# Replacements in a minibinder against a Bacillota helix-turn-helix regulator

The target was a helix-turn-helix transcriptional regulator from Bacillota, possibly a single domain of it.

Target sequence: MKLADMAVLCHVSPSYFSRIFTKETGENFSVFIPRLKMEWAKQLLETTELSVSQISNDLGFSEPSYFIKTFKKFERITPARYRQIYQR

Starting binder sequence: LKAAKRKLKKAIKKLKKEAKKAAKKGPTPGSIAIVFTAKFVVQVLEAVYIVAVRVEKERRERRRKKKHHN

Backbone model:
Amino acid sequence: MKLADMAVLCHVSPSYFSRIFTKETGENFSVFIPRLKMEWAKQLLETTELSVSQISNDLGFSEPSYFIKTFKKFERITPARYRQIYQR
Amino acid sequence: LKAAKRKLKKAIKKLKKEAKKAAKKGPTPGSIAIVFTAKFVVQVLEAVYIVAVRVEKERRERRRKKKHHN
Repeated sequence: MKLADMAVLCHVSPSYFSRIFTKETGENFSVFIPRLKMEWAKQLLETTELSVSQISNDLGFSEPSYFIKTFKKFERITPARYRQIYQR
Repeated sequence: LKAAKRKLKKAIKKLKKEAKKAAKKGPTPGSIAIVFTAKFVVQVLEAVYIVAVRVEKERRERRRKKKHHN
């Protein structure tokens, strides 16, 4: 889901879309997307046995390392550590 | 903008149906991926729909101010 594609859908410039999106939702679109993916990553880590690599792939990350880095940015711990703490 | 909103609603409805179908198959890696992918896209499109509604409102208000309102 790219910002420019969503702006086209709403018939506005990318910059206008970004400003309105932030105003209406309270966060930048470029932060909203990975944050939403991290919410689903937490659910998968807690409730399934899927590997970190498989979760990364299912959420549309091109590389597991980028998924891990992003997850740590949002949750402060690695996906593996998160699972160790919160699984079941 | 009306057509874009209609396309968004149709896409959301279709994705919700696919997620429900996948959930009925039980917790397999394939069905889990389908369910989460569909729900993720629905959440994004719902947020985009809010923006589309706001854009329409602002355009209507600007036209009203530039054209006298009766």

All structures and binding outcomes here were computed, and none has been backed by an experiment.

## Around target Trp40

Round 1 made the replacement F36A in the binder's second helix, where Phe36 had rested against target Trp40 and Leu44. It left the predicted hold on the target looser than that of the starting design, which remained the baseline. The variant could not be placed reliably, so its contacts were unknown. Losing the ring may have removed hydrophobic packing that this version of the binder relied on.

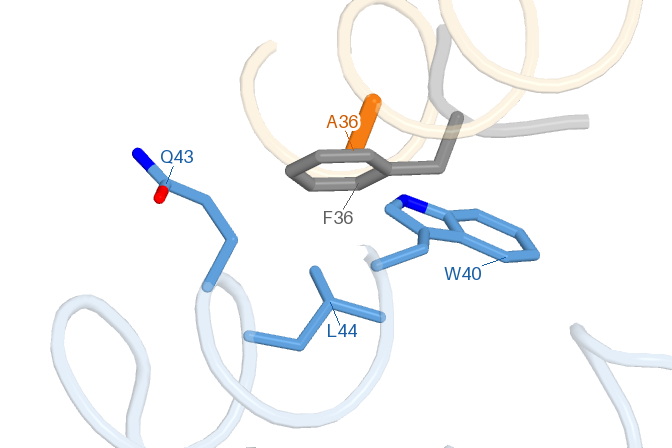
F36A beside target Trp40, Gln43 and Leu44, with the old side chain in gray, the new one in orange and target residues in blue. Dashes in these pictures mark polar contacts in a single prediction; the description keeps to bonds found in a majority of the models.

Round 2 combined L1Y and F40D. Binder Leu1 had touched target Cys10, while Phe40 had nestled among target Leu36, Lys37 and Trp40. Predicted binding suffered badly, and the baseline stood. No dependable pose emerged. A carboxylate in place of a well-packed ring seemed the likelier cause, because burying charge is costly, but the two replacements were not separated.

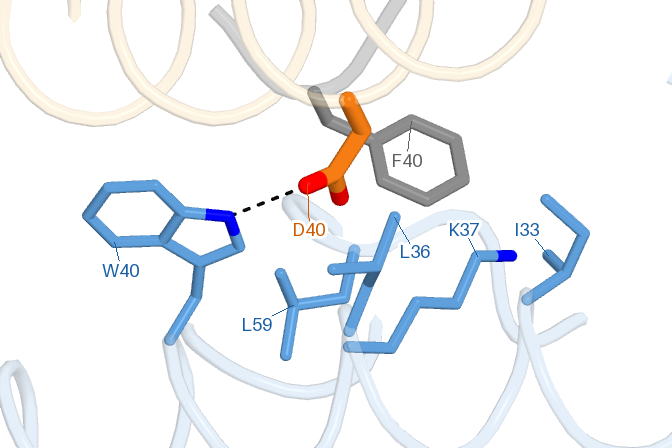
F40D among target Ile33, Leu36, Lys37, Trp40 and Leu59.

## The target's Thr48 loop, Met1 and Leu44

Round 3 paired P29D with V41N in the second helix. Binder Pro29 had only grazed target Leu50, and Val41 had leaned on target Met1. Checked in silico, the pair looked like an upgrade and became the baseline.

Asp29 lay against target Thr48, Glu49 and Leu50 and hydrogen-bonded to the Glu49 backbone, while Asn41 kept the Met1 contact. Elsewhere, binder Lys7 met target Leu9, and binder Leu1 left target Cys10. The new hydrogen bond plausibly anchored this end of the helix, though either replacement could have contributed.

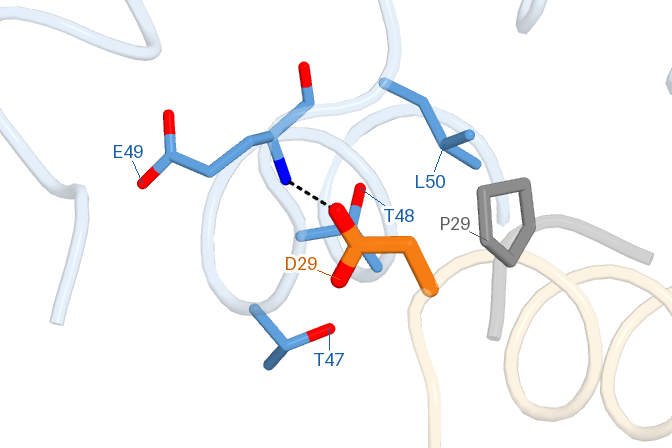
P29D beside target Thr47, Thr48, Glu49 and Leu50.

Round 4 tried L45V, shortening a binder leucine that had reached target Met1. The modelled hold was looser, so the leucine stayed. Val45 found no lasting contact, and binder Lys7 parted from target Leu9. Valine was probably too short to span the gap, and it also favors helices less than leucine does.

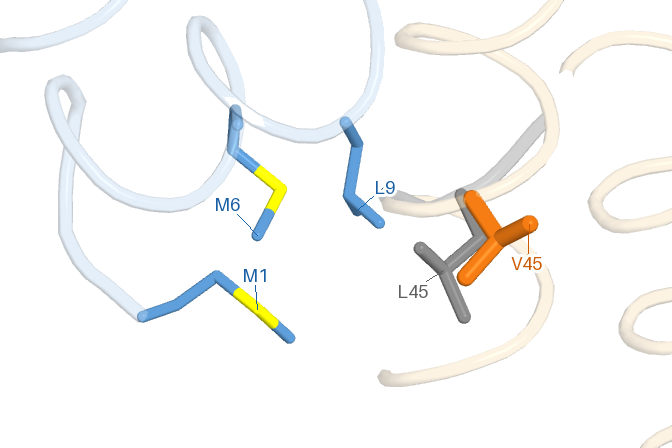
L45V with target Met1, Met6 and Leu9.

Round 5 applied F36A to the baseline now carrying Asp29 and Asn41, in which binder Phe36 had touched target Trp40, Gln43 and Leu44. Predicted binding improved, and Ala36 was carried forward. Its methyl group still reached Trp40 and Leu44.

The same replacement had thus gone opposite ways in two backgrounds. Perhaps the ring became dispensable once Asp29 held the nearby loop, although the contacts did not explain why alanine came out ahead.

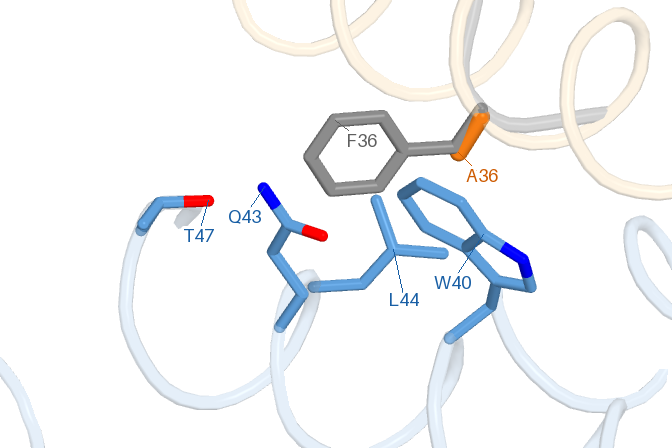
F36A with target Trp40, Gln43, Leu44 and Thr47.

Round 6 introduced D29Y. Binder Asp29 had been touching target Thr48 and Leu50 and hydrogen-bonding to the Glu49 backbone. In silico this looked like a large downgrade, and the aspartate was retained. Tyr29 still met Thr48 and Leu50 but made no such bond. Proline had lacked it too, suggesting that this loop rewarded a short hydrogen-bond acceptor more than it rewarded packing alone.

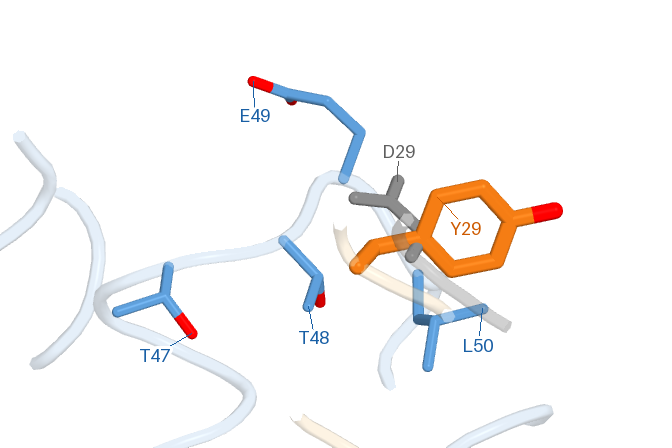
D29Y next to target Thr47, Thr48, Glu49 and Leu50.

## From target Trp40 to the Phe17 and Phe21 patch

Round 7 joined K39Y with V44M. Binder Lys39 had lain along target Trp40, and Val44 had sat against target Met1 and Ile33. Together they left the predicted hold far looser, and neither was kept. The model gave no trustworthy placement. Either larger side chain might have crowded the middle of the interface.

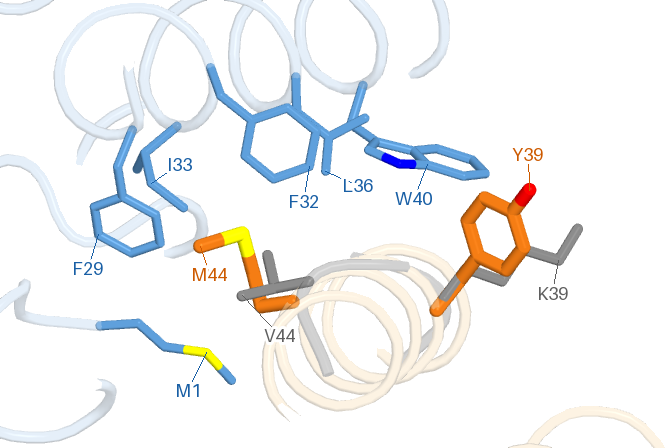
K39Y and V44M laid onto the earlier design's pose, with target Met1, Phe29, Phe32, Ile33, Leu36 and Trp40.

Round 8 tested K39E, reversing the charge of the binder lysine beside target Trp40. Computed binding was essentially unaffected, and the baseline kept Lys39. Glu39 rested on the same tryptophan. That contact probably depended on the methylene groups common to both side chains, with the terminal charge mattering little.

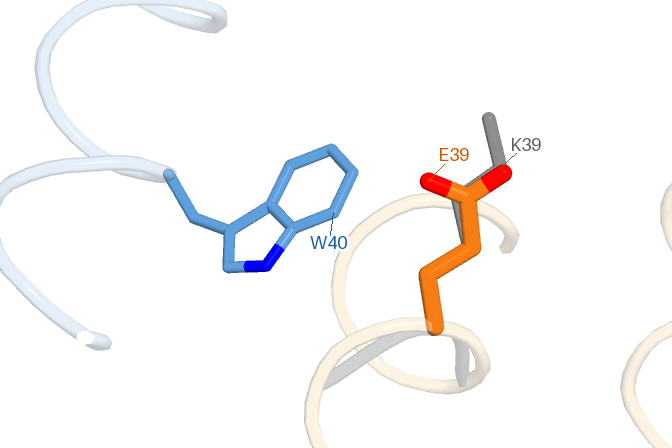
K39E alongside target Trp40.

Round 9 combined V51I and R59Q. Binder Val51 had fitted among target Cys10, Phe17, Ile20 and Phe21, and Arg59 had hydrogen-bonded to the backbone of target His11. The pair looked like a downgrade in the prediction and was dropped.

Ile51 kept the valine's partners and also reached target Glu24, which binder Ile50 no longer touched. Gln59 had no persistent partner. Crowding at position 51 or the missing hydrogen bond could have been responsible.

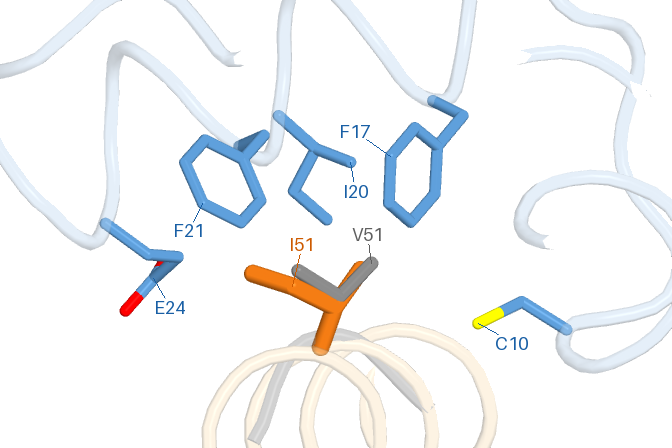
V51I among target Cys10, Phe17, Ile20, Phe21 and Glu24.

## Target Lys37, Asp58 and Leu59

Round 10 made F40R, where the binder's ring had been seated against target Ile33, Leu36, Lys37 and Trp40. The expected hold became far looser, and Phe40 stayed. Arg40 retained packing only with Trp40 and brought its positive charge close to Lys37. Lost hydrophobic contact and repulsion probably both counted. Since the aspartate variant had also fared badly, albeit with a second replacement, the site appeared to prefer a nonpolar group.

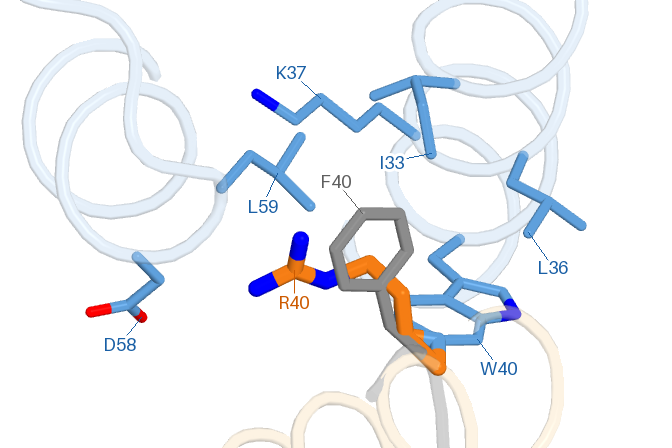
F40R with target Ile33, Leu36, Lys37, Trp40, Asp58 and Leu59.

Round 11 tried T37I at a binder threonine that had just brushed target Asp58. Modelled binding improved, and Ile37 entered the baseline. It settled against both Asp58 and Leu59 of the target. Exchanging a hydroxyl for a longer hydrocarbon branch likely extended the packed surface next to binder Phe40, one helical turn away.

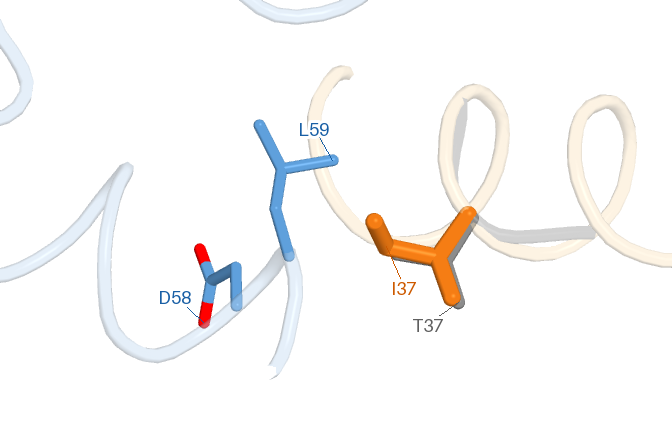
T37I beside target Asp58 and Leu59.

## Hydrogen-bonding sites at target His11 and Trp40

Round 12 made R59K, exchanging the binder arginine that had bonded to the backbone of target His11. Checked computationally, it looked like a wash, so Arg59 remained. Lys59 made only glancing contact with target Cys10 and His11. The hydrogen bond therefore seemed dispensable, at least with the charge preserved. This shifted some suspicion for round 9 toward V51I without settling the question.

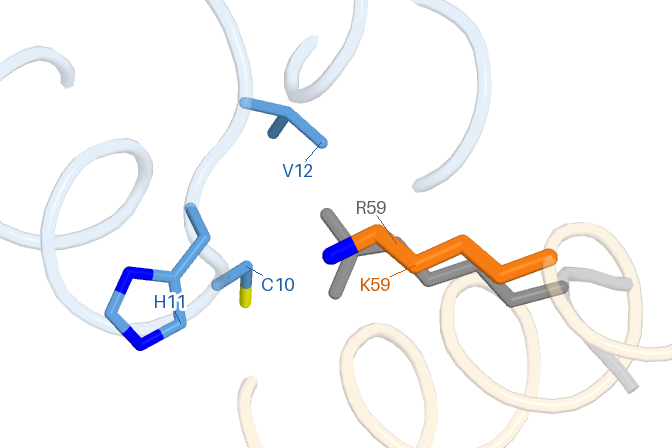
R59K near target Cys10, His11 and Val12.

Round 13 introduced Q43F. Binder Gln43 had rested on target Leu36 and Trp40 and hydrogen-bonded to the latter. The replacement left the predicted hold much looser, and the baseline was unchanged.

Phe43 touched target Phe32 and Leu36 but no longer engaged Trp40. Binder Ala36 also lost target Trp40 and binder Ile37 lost target Leu59, although Asp29 gained packing with target Glu49. The ring could not supply the amide's hydrogen bond, and its bulk may have shifted the helix away from neighboring partners.

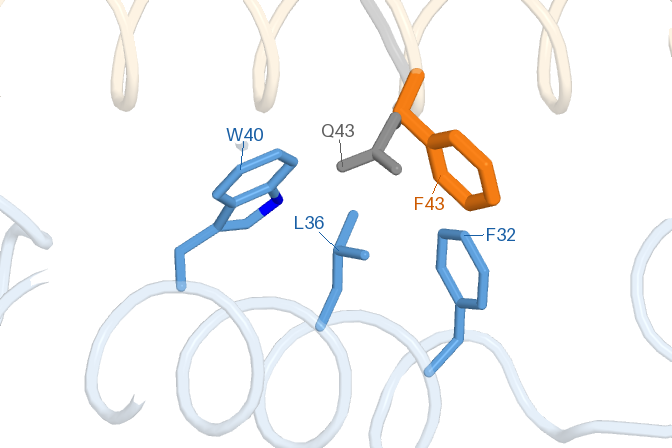
Q43F with target Phe32, Leu36 and Trp40.

## The target's N-terminal helices

Round 14 placed V51K where the binder valine had been surrounded by target Cys10, Phe17, Ile20 and Phe21. Predicted binding suffered severely, and Val51 stayed. No reliable bound arrangement was found. Lysine would presumably have forced a long, charged chain into a nonpolar hollow. Taken with the isoleucine variant, this suggested limits on both size and polarity.

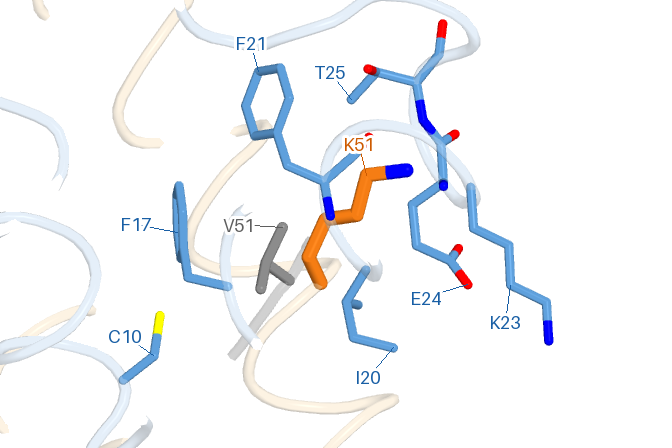
V51K laid onto the earlier design's pose, with target Cys10, Phe17, Ile20, Phe21 and Glu24.

Round 15 coupled A3W with V44I. Ala3, in the binder's first helix, had skimmed target Leu9, and Val44 had contacted target Met1 and Ile33. In silico the pair looked like a steep downgrade and was set aside.

Trp3 lay on Leu9, but Ile44 kept only Ile33. Binder Lys7, Asn41 and Val48 lost target Leu9, Met1 and Phe17, respectively. The tryptophan may have displaced Lys7, or the isoleucine may have wedged the surfaces apart. Both variants enlarging position 44 had fared poorly, though neither isolated that change.

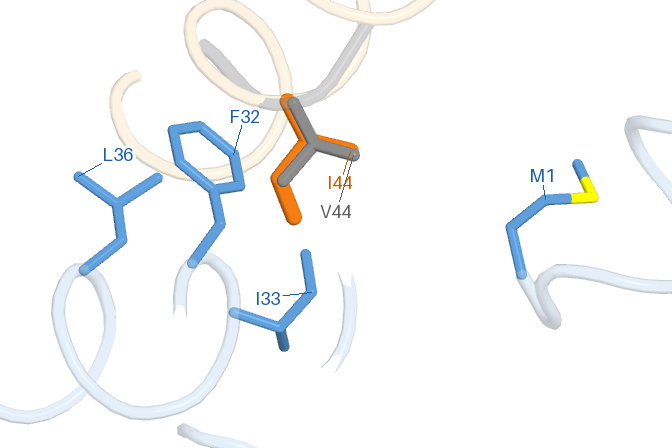
V44I with target Met1, Phe32, Ile33 and Leu36.

Round 16 combined K7R and E58L. Binder Lys7 had leaned on target Leu9, and Glu58 had hydrogen-bonded to target Tyr16. The computed hold was tighter, and both replacements joined the baseline.

Arg7 kept the Leu9 contact, whereas Leu58 gave up the hydrogen bond and only lightly touched target Tyr16 and Ile20. These contacts did not explain the gain, and neither replacement could be credited alone.

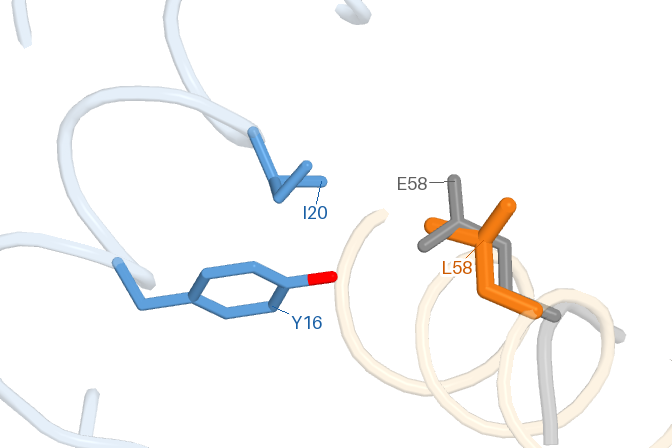
E58L near target Tyr16 and Ile20.

Round 17 paired V48L with R54Y. Binder Val48 had sat against target Met6 and Phe17, while Arg54 had lain across target Ile20 and Glu24, forming a salt bridge with the glutamate. Predicted binding suffered heavily, and the baseline stood.

Leu48 added target Leu3, Phe21 and Phe29 to the valine's partners. Tyr54 still touched Glu24 but lost Ile20 and the salt bridge. Binder Ala3, Ala4 and Val55 picked up target Leu9, Met6 and Ile20, respectively, while binder Val51 left target Cys10. The lost charge pair, or a shift forced by the leucine, may have outweighed the added packing.

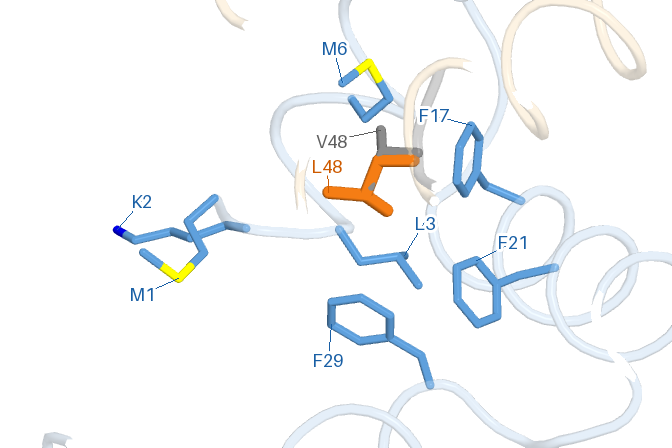
V48L among target Leu3, Met6, Phe17, Phe21 and Phe29.

## The interface as a whole

The best design was the baseline from round 16, carrying K7R, P29D, F36A, T37I, V41N and E58L. It was predicted to bind far better than the start, with a confidently modelled interface.

Final binder sequence: LKAAKRRLKKAIKKLKKEAKKAAKKGPTDGSIAIVAIAKFNVQVLEAVYIVAVRVEKLRRERRRKKKHHN

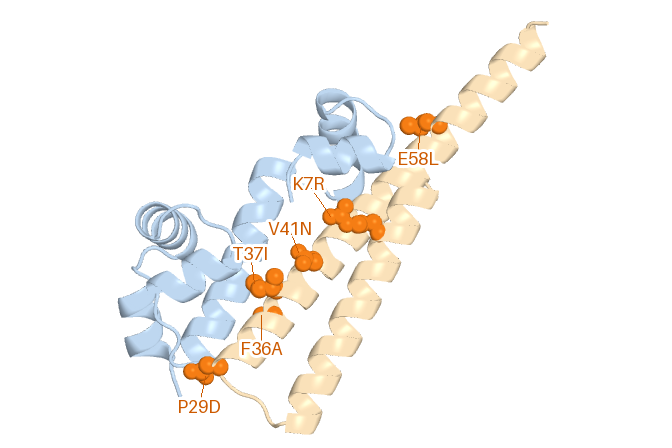
The whole final complex, with the target in pale blue, the binder in pale orange and side chains that differ from the start as orange spheres.

The predictions favored a long binder helix with a closely fitted hydrophobic face. Its center called for a large nonpolar residue, Phe40, against target Ile33, Leu36, Lys37 and Trp40, and a compact one, Val51, at target Phe17 and Phe21. Binder Ile37 and Leu45 appeared to supply the reach needed for target Leu59 and Met1. Valine remained preferred at binder positions 44 and 48, though larger residues were tried there only in pairs, and alanine was favored at 36 only after Asp29 and Asn41 were in place.

Among polar contacts, the predictions most clearly favored binder Asp29 bonding to the target's Glu49 backbone and binder Gln43 bonding to target Trp40. Support for the salt bridge from binder Arg54 to target Glu24 was less direct. Binder position 39 tolerated glutamate and position 59 tolerated lysine. The models argued against putting charge into the hydrophobic sites, trading the polar anchors for aromatic rings, or adding bulk where a valine already fitted.